Client: The site on this plasmid-related protein from Pseudomonadota includes the methionine at the very start of the sequence shown, which may be just one domain. What suits a nanobody here?

Target: MTVEETLLNRYGGSPLLSLEQLAEVLHRSKDGLRISLSSDNEMSAKLRSCKVKIGRRIYFKTSAIARVIEEA

Starting nanobody: AVQLQASGGGFVQPGGSLRLSCAASGFTISNNNLGWFRQAPGKEREFVSYIVMKVGFTYYADSVKGRFTISRDNSKNTVYLQMNSLRAEDTATYYCAKGERRVKSVSAATMDYWGQGTQVTVSS

Structure prediction before any mutation:
Amino acid sequence: MTVEETLLNRYGGSPLLSLEQLAEVLHRSKDGLRISLSSDNEMSAKLRSCKVKIGRRIYFKTSAIARVIEEA
Amino acid sequence: AVQLQASGGGFVQPGGSLRLSCAASGFTISNNNLGWFRQAPGKEREFVSYIVMKVGFTYYADSVKGRFTISRDNSKNTVYLQMNSLRAEDTATYYCAKGERRVKSVSAATMDYWGQGTQVTVSS
Repeated sequence: MTVEETLLNRYGGSPLLSLEQLAEVLHRSKDGLRISLSSDNEMSAKLRSCKVKIGRRIYFKTSAIARVIEEA
Repeated sequence: AVQLQASGGGFVQPGGSLRLSCAASGFTISNNNLGWFRQAPGKEREFVSYIVMKVGFTYYADSVKGRFTISRDNSKNTVYLQMNSLRAEDTATYYCAKGERRVKSVSAATMDYWGQGTQVTVSS
């Protein structure tokens, strides 16, 4: 079983995760994750690289998040 | 030397609960990935649950989702498996294992160290 398969099964096959969904994945609060994404460290930079802005909302590419987790 | 010490198995009736512990020595769990596998007599060792420590991401086999929870206590260098709503088909020897990092798929073949098993028996 892969991380991407797990995420797709958990979130309805969506190619994108919301901030709230990513917070659930990482076992953090939504606000706690938002603060971490502003941090100056390698993991935060990797997570920011998965970000996609669509209009005024931010999302995270499911496949990119899966790769970050696999490579952790 | 790397060691994984699984404990907490026992006899329980259907619907009951058990908590397994896997105490690690020779390495720090916080920098490694650990999981649980099980093997019933005459069957192959099967995946149960796994945790990617650096990010806290958890996996579960479909057969245990909603009933089993993997967790950790880094201060005790220990990983746990909380098993609720146990069924007869959960009867097996349960093994704790340390996984290789940066693998795309988690399976018994991607584990580099195995603990000794602990027996879980679910029967009326």

Consultant: All structures and effects come from comparing computed models, not from measurements. Numbering runs sequentially along each chain, without an antibody scheme. Initially, the binder's CDR2 loop sets F57 against target V3, T6, L7, R10, V25 and I69, while CDR3 reaches both ends of the target, at M1 and E71.

Client: What does V55P/S105R do to the binder?

Consultant: It is predicted to diminish binding. Originally, V55 rests against target M43 and I69, and S105 hydrogen-bonds to the backbone of target M1. The candidate cannot be placed reliably. Proline may distort CDR2, but neither substitution is tested alone.

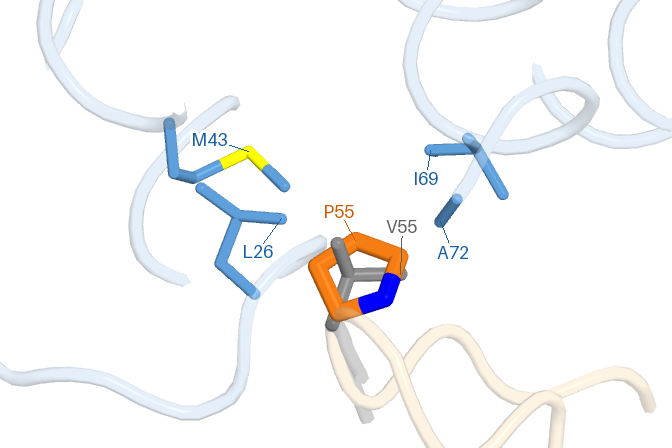
V55P near target M43 and I69, with the old side chain gray, the new one orange and target residues blue. Each close-up shows one of several predicted models, with close polar atoms joined by dashes; the text counts only contacts that most of the models share.

Client: And V52I/K54R, both in CDR2?

Consultant: A predicted gain, making this the best design so far. Position 52 still touches target I69 and position 54 target A72, while binder Y59 leaves target V3. The larger isoleucine may fill hydrophobic space better, though the contacts do not single out either substitution. Both carry forward.

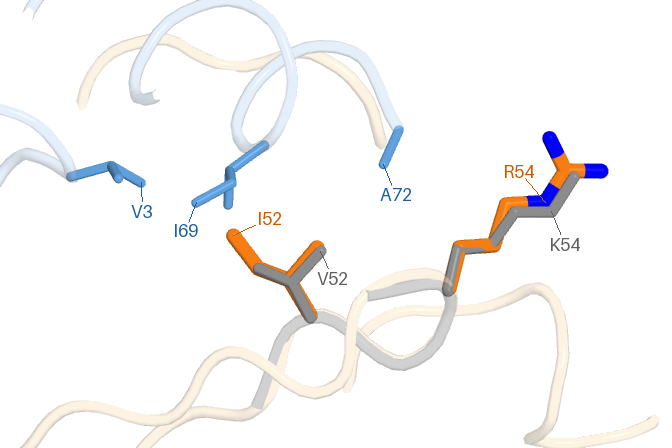
V52I/K54R with target V3, I69 and A72.

Client: What about S105E in CDR3?

Consultant: Predicted binding holds level, so S105 stays. Glutamate keeps the hydrogen bond to target M1 and also leans on that residue, while binder Y59 gains contact with target T2 and V3. The extra contact brings no evident benefit.

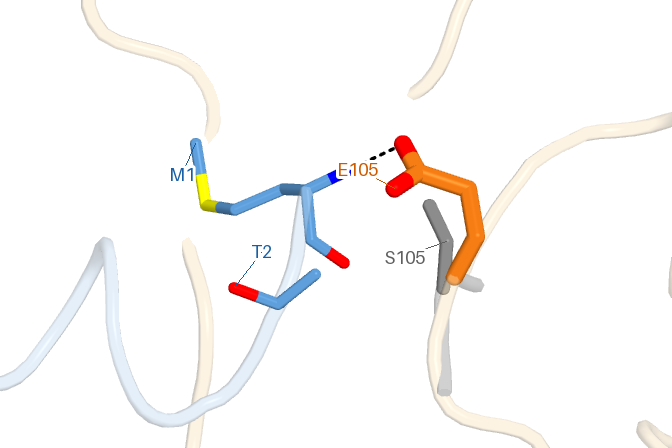
S105E beside target M1 and T2.

Client: How does N32Y/K104S fare?

Consultant: The modelled interaction gets weaker. N32, in CDR1, has no lasting target contact, whereas K104, in CDR3, forms a salt bridge with target E70. Losing that charge pair could matter, but the candidate's placement is uncertain and the tyrosine may contribute.

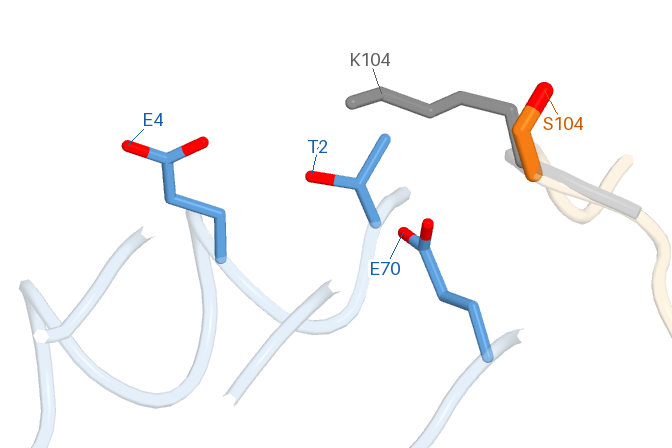
K104S near target T2, E4 and E70.

Client: And V55Y/R101I?

Consultant: A large predicted loss, with no dependable model of the complex. Tyrosine may be too bulky where V55 meets target M43 and I69. Isoleucine also lacks the side-chain donors of R101, which hydrogen-bonds to the backbone of target A72. Either could be responsible.

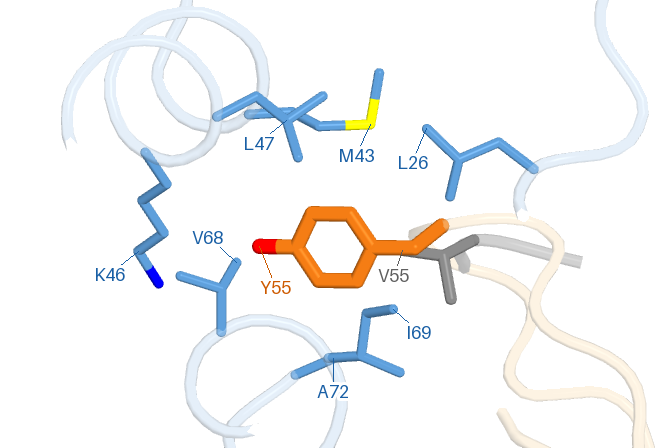
V55Y among target residues including M43, I69 and A72.

Client: What happens with T58L/K104Y?

Consultant: It is predicted to diminish binding sharply. Beforehand, the T58 backbone hydrogen-bonds to target R10, and K104 pairs with target E70. The new contacts are unclear, but again a positive charge disappears beside a target acid, a plausible part of the cost.

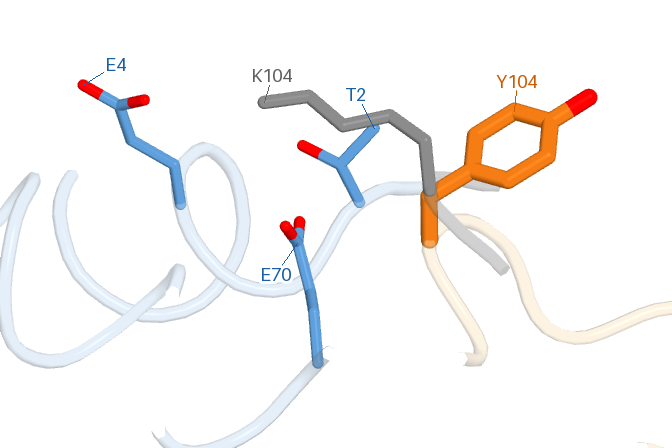
K104Y near target T2, E4 and E70.

Client: How about G56N/S105D?

Consultant: No appreciable predicted change, so neither is kept. Asparagine rests against target H27 in place of glycine's backbone hydrogen bond to it. Aspartate preserves the bond to target M1 and touches target T2, while binder V55 reaches target A72. These shifts may balance out.

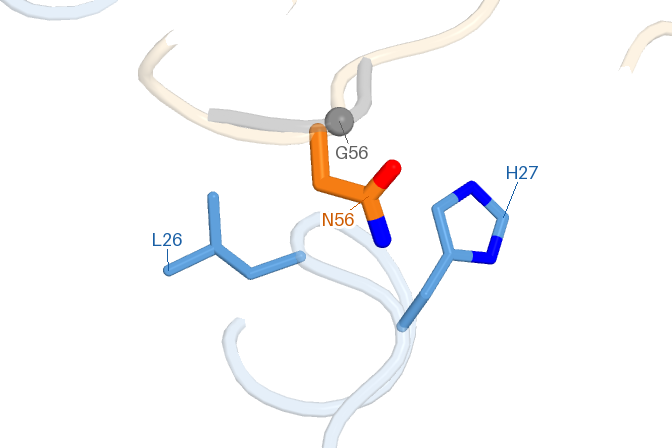
G56N beside target L26 and H27.

Client: And F57R/T58L/K104E?

Consultant: The modelled interaction gets much weaker, and no convincing arrangement emerges. Arginine puts a charge where F57 fits among target V3, L7, V25 and I69, while glutamate could repel target E70, the partner of K104. Both seem unfavorable, though their effects cannot be separated from replacing T58, whose backbone bonds to target R10.

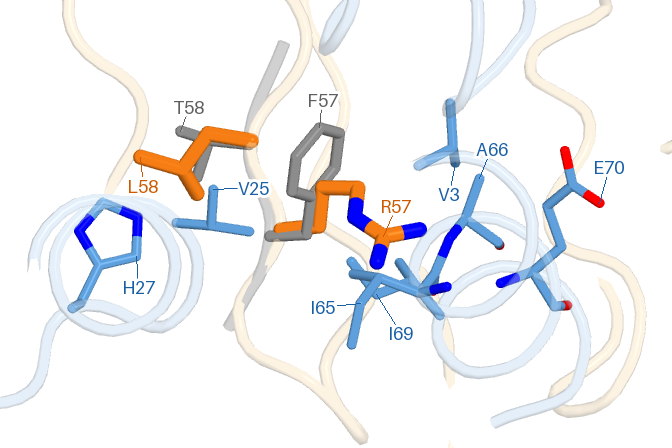
F57R/T58L laid onto the earlier design's pose, near target V3, V25, H27 and I69.

Client: What does R54K/G56L do?

Consultant: Predicted binding is about the same, and the best design so far stands. Lysine touches target A72 as arginine does, and leucine retains the backbone hydrogen bond to target H27. Neither contact appears to need one particular side chain.

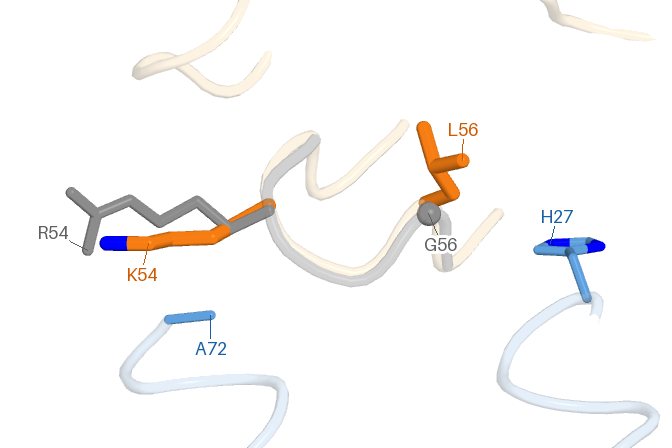
R54K/G56L with target H27 and A72.

Client: And F57Y alone?

Consultant: It is predicted to boost binding, and carries forward. The ring keeps its contacts with target V3, L7, V25 and I69, and now makes a hydrogen bond to target T6. The added hydroxyl seems to suit this polar neighbor of the hydrophobic patch, even though binder T58 loses its bond to target R10.

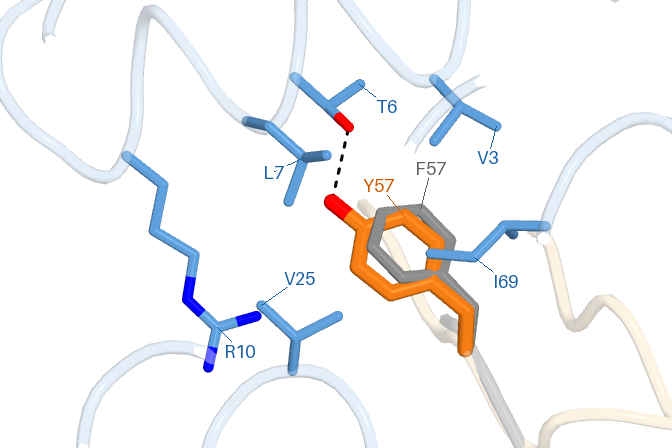
F57Y among target V3, T6, L7, R10, V25 and I69.

Client: What about K104R?

Consultant: The modelled interaction is essentially unchanged, so K104 stays. In this design, lysine only grazes target M1, T2, V3 and E70. Arginine keeps the charge and settles against E70, without a clear advantage.

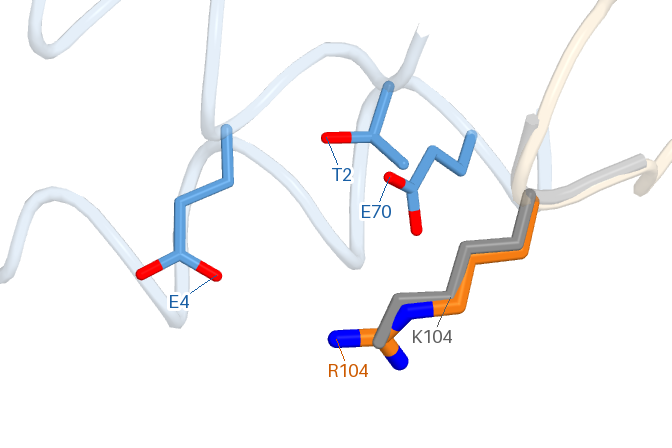
K104R near target T2, E4 and E70.

Client: How does Y59G/R102F turn out?

Consultant: A large predicted loss, leaving the binder's position unresolved. Glycine removes the ring that Y59 lays against target M1 and T6. Phenylalanine replaces R102, which touches target E71 and hydrogen-bonds to the backbones of E70 and E71. The damage could arise at either site.

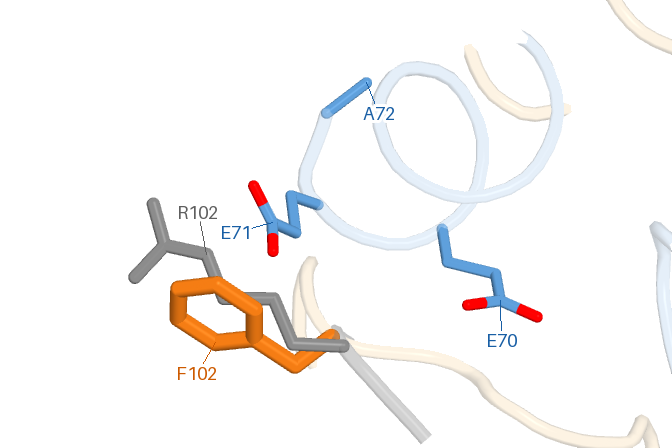
R102F beside target E70, E71 and A72.

Client: And G56V/S105R?

Consultant: The modelled interaction gets stronger, and both join the best design so far. G56 has no steady contact at this stage, whereas valine touches target H27 and bonds to it through the backbone. R105 trades serine's bond to target M1 for contact with target T2 and a salt bridge to target E5. Binder K104 also meets target E70. Either substitution may help, and the result makes proline the likelier problem in V55P/S105R.

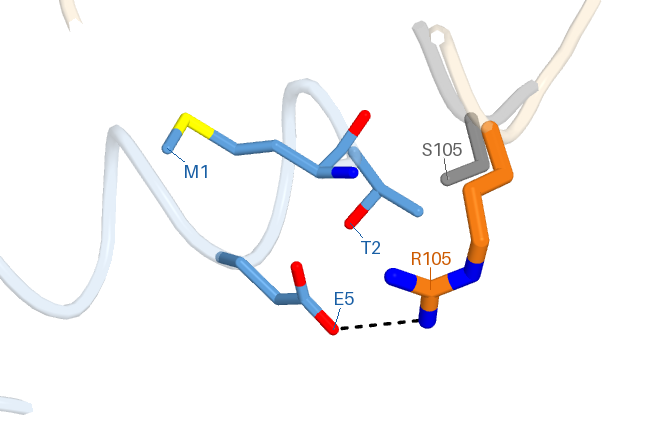
S105R with target M1, T2 and E5.

Client: What about R102G/V103L/K104R, all in CDR3?

Consultant: A predicted gain, and all three carry forward. G102 gives up contact with target E71 but keeps the backbone-to-backbone bond with target E70. L103, like valine, hardly reaches the target. R104 adds a salt bridge to E70, despite lying near the positive target R67, and binder V56 stops leaning on target H27. Since K104R alone is neutral, glycine's flexibility might help arginine settle, but that is only an inference.

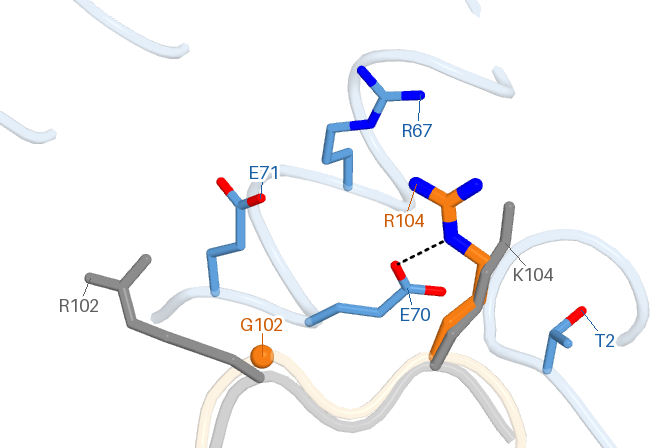
R102G/K104R with target T2, R67, E70 and E71.

Client: And V56L/Y57R/R105Y?

Consultant: It is predicted to diminish binding greatly, with no trustworthy placement. Arginine again replaces the ring on the target's hydrophobic patch, and tyrosine cannot reproduce the salt bridge from R105 to target E5. Leucine at 56, a position that bonds to target H27, seems less suspect because an earlier candidate tolerates it.

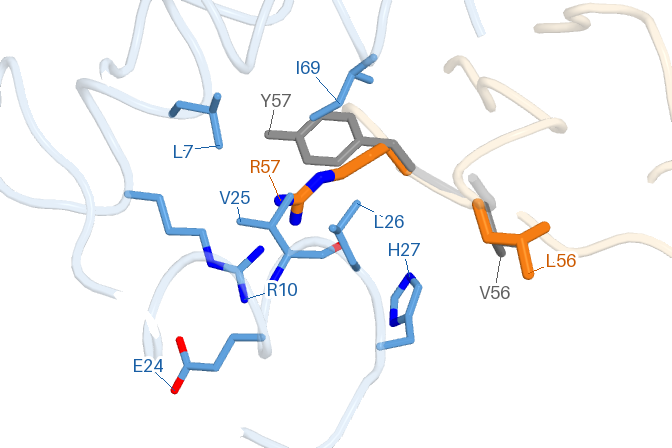
V56L/Y57R laid onto the earlier design's pose, near target L7, V25, H27 and I69.

Client: What does V106Y do?

Consultant: The modelled interaction gets far weaker. Both residues make the same backbone-to-backbone hydrogen bond from CDR3 to target M1, so the contacts do not explain the loss. The larger side chain may be hard to accommodate.

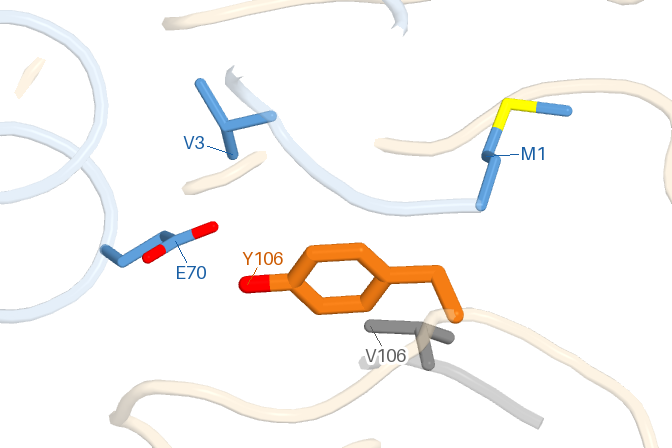
V106Y near target M1, V3 and E70.

Client: How about V56S/V106L?

Consultant: A large predicted loss. The backbone bonds to target H27 and M1 persist, while binder Y59 and R101 gain contact with target V3 and A72, respectively. Again the contacts offer no explanation. A preference for valine at 106 would fit, though serine may share the blame.

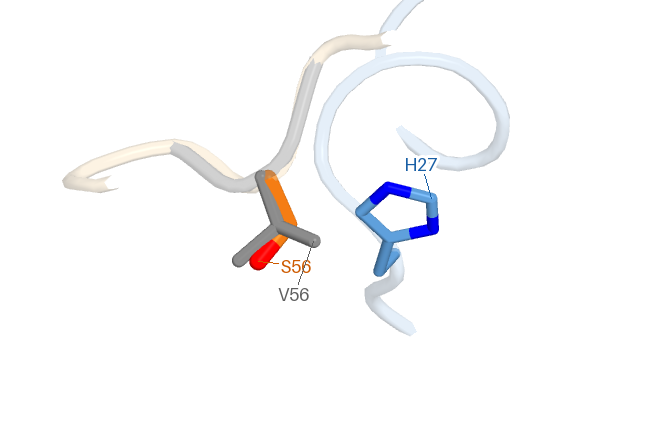
V56S beside target H27.

Client: And Y57F/R104T/R105S?

Consultant: It is predicted to diminish binding. Phenylalanine stays on the patch but loses the hydrogen bond to target T6, while binder T58 regains its bond to target R10. Threonine swaps the salt bridge for hydrogen bonds to target R67 and E70. Serine loses the pairing with target E5 and only brushes target M1 and T2. Reversing F57Y probably contributes, as may the missing charges.

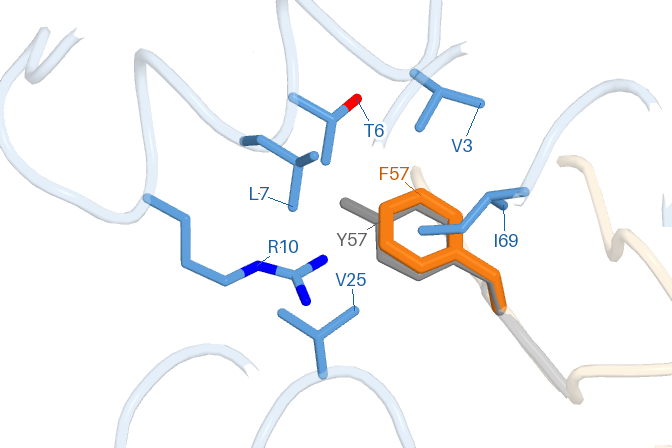
Y57F among target V3, T6, L7, R10, V25 and I69.

Client: Which design is best overall?

Consultant: The one carrying V52I/K54R/G56V/F57Y/R102G/V103L/K104R/S105R, a large predicted gain over the start, with a confidently modelled interface.

Final nanobody: AVQLQASGGGFVQPGGSLRLSCAASGFTISNNNLGWFRQAPGKEREFVSYIIMRVVYTYYADSVKGRFTISRDNSKNTVYLQMNSLRAEDTATYYCAKGERGLRRVSAATMDYWGQGTQVTVSS

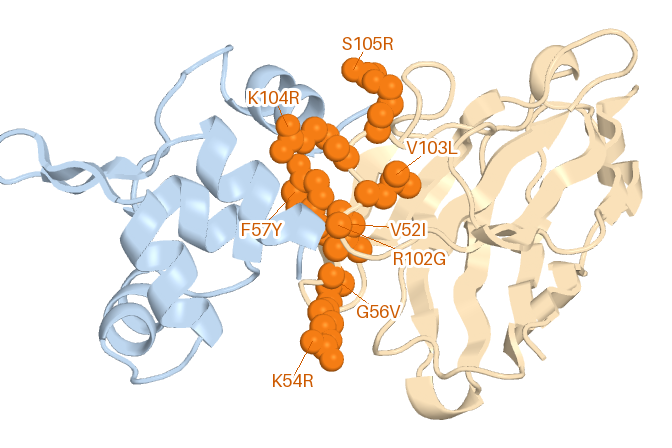
The final complex, with the target pale blue, the binder pale orange and side chains that differ from the start as orange spheres.

Client: So what does this target want from a binder?

Consultant: The predictions favor an aromatic ring at binder position 57 against target V3, L7, V25 and I69, preferably tyrosine for its bond to T6. That is the only gain traced to a single substitution. Around it, the favored design places hydrophobic I52 on target I69, compact V55 on target A72, and aromatic Y59 on target M1 and T6.

In CDR3, they favor arginines at 104 and 105 facing target E70 and E5, along with glycine at 102, although those gains come in combinations and 105 also tolerates acids. Binder R101 hydrogen-bonds to target A72, and the backbones at 56, 102 and 106 bond to target H27, E70 and M1, respectively.

The predictions argue against enlarging V106, even though its contact is through the backbone. Less directly, from combined substitutions, they discourage arginine at 57, proline or tyrosine at 55, stripping the ring from 59, and removing the positive charge at 104.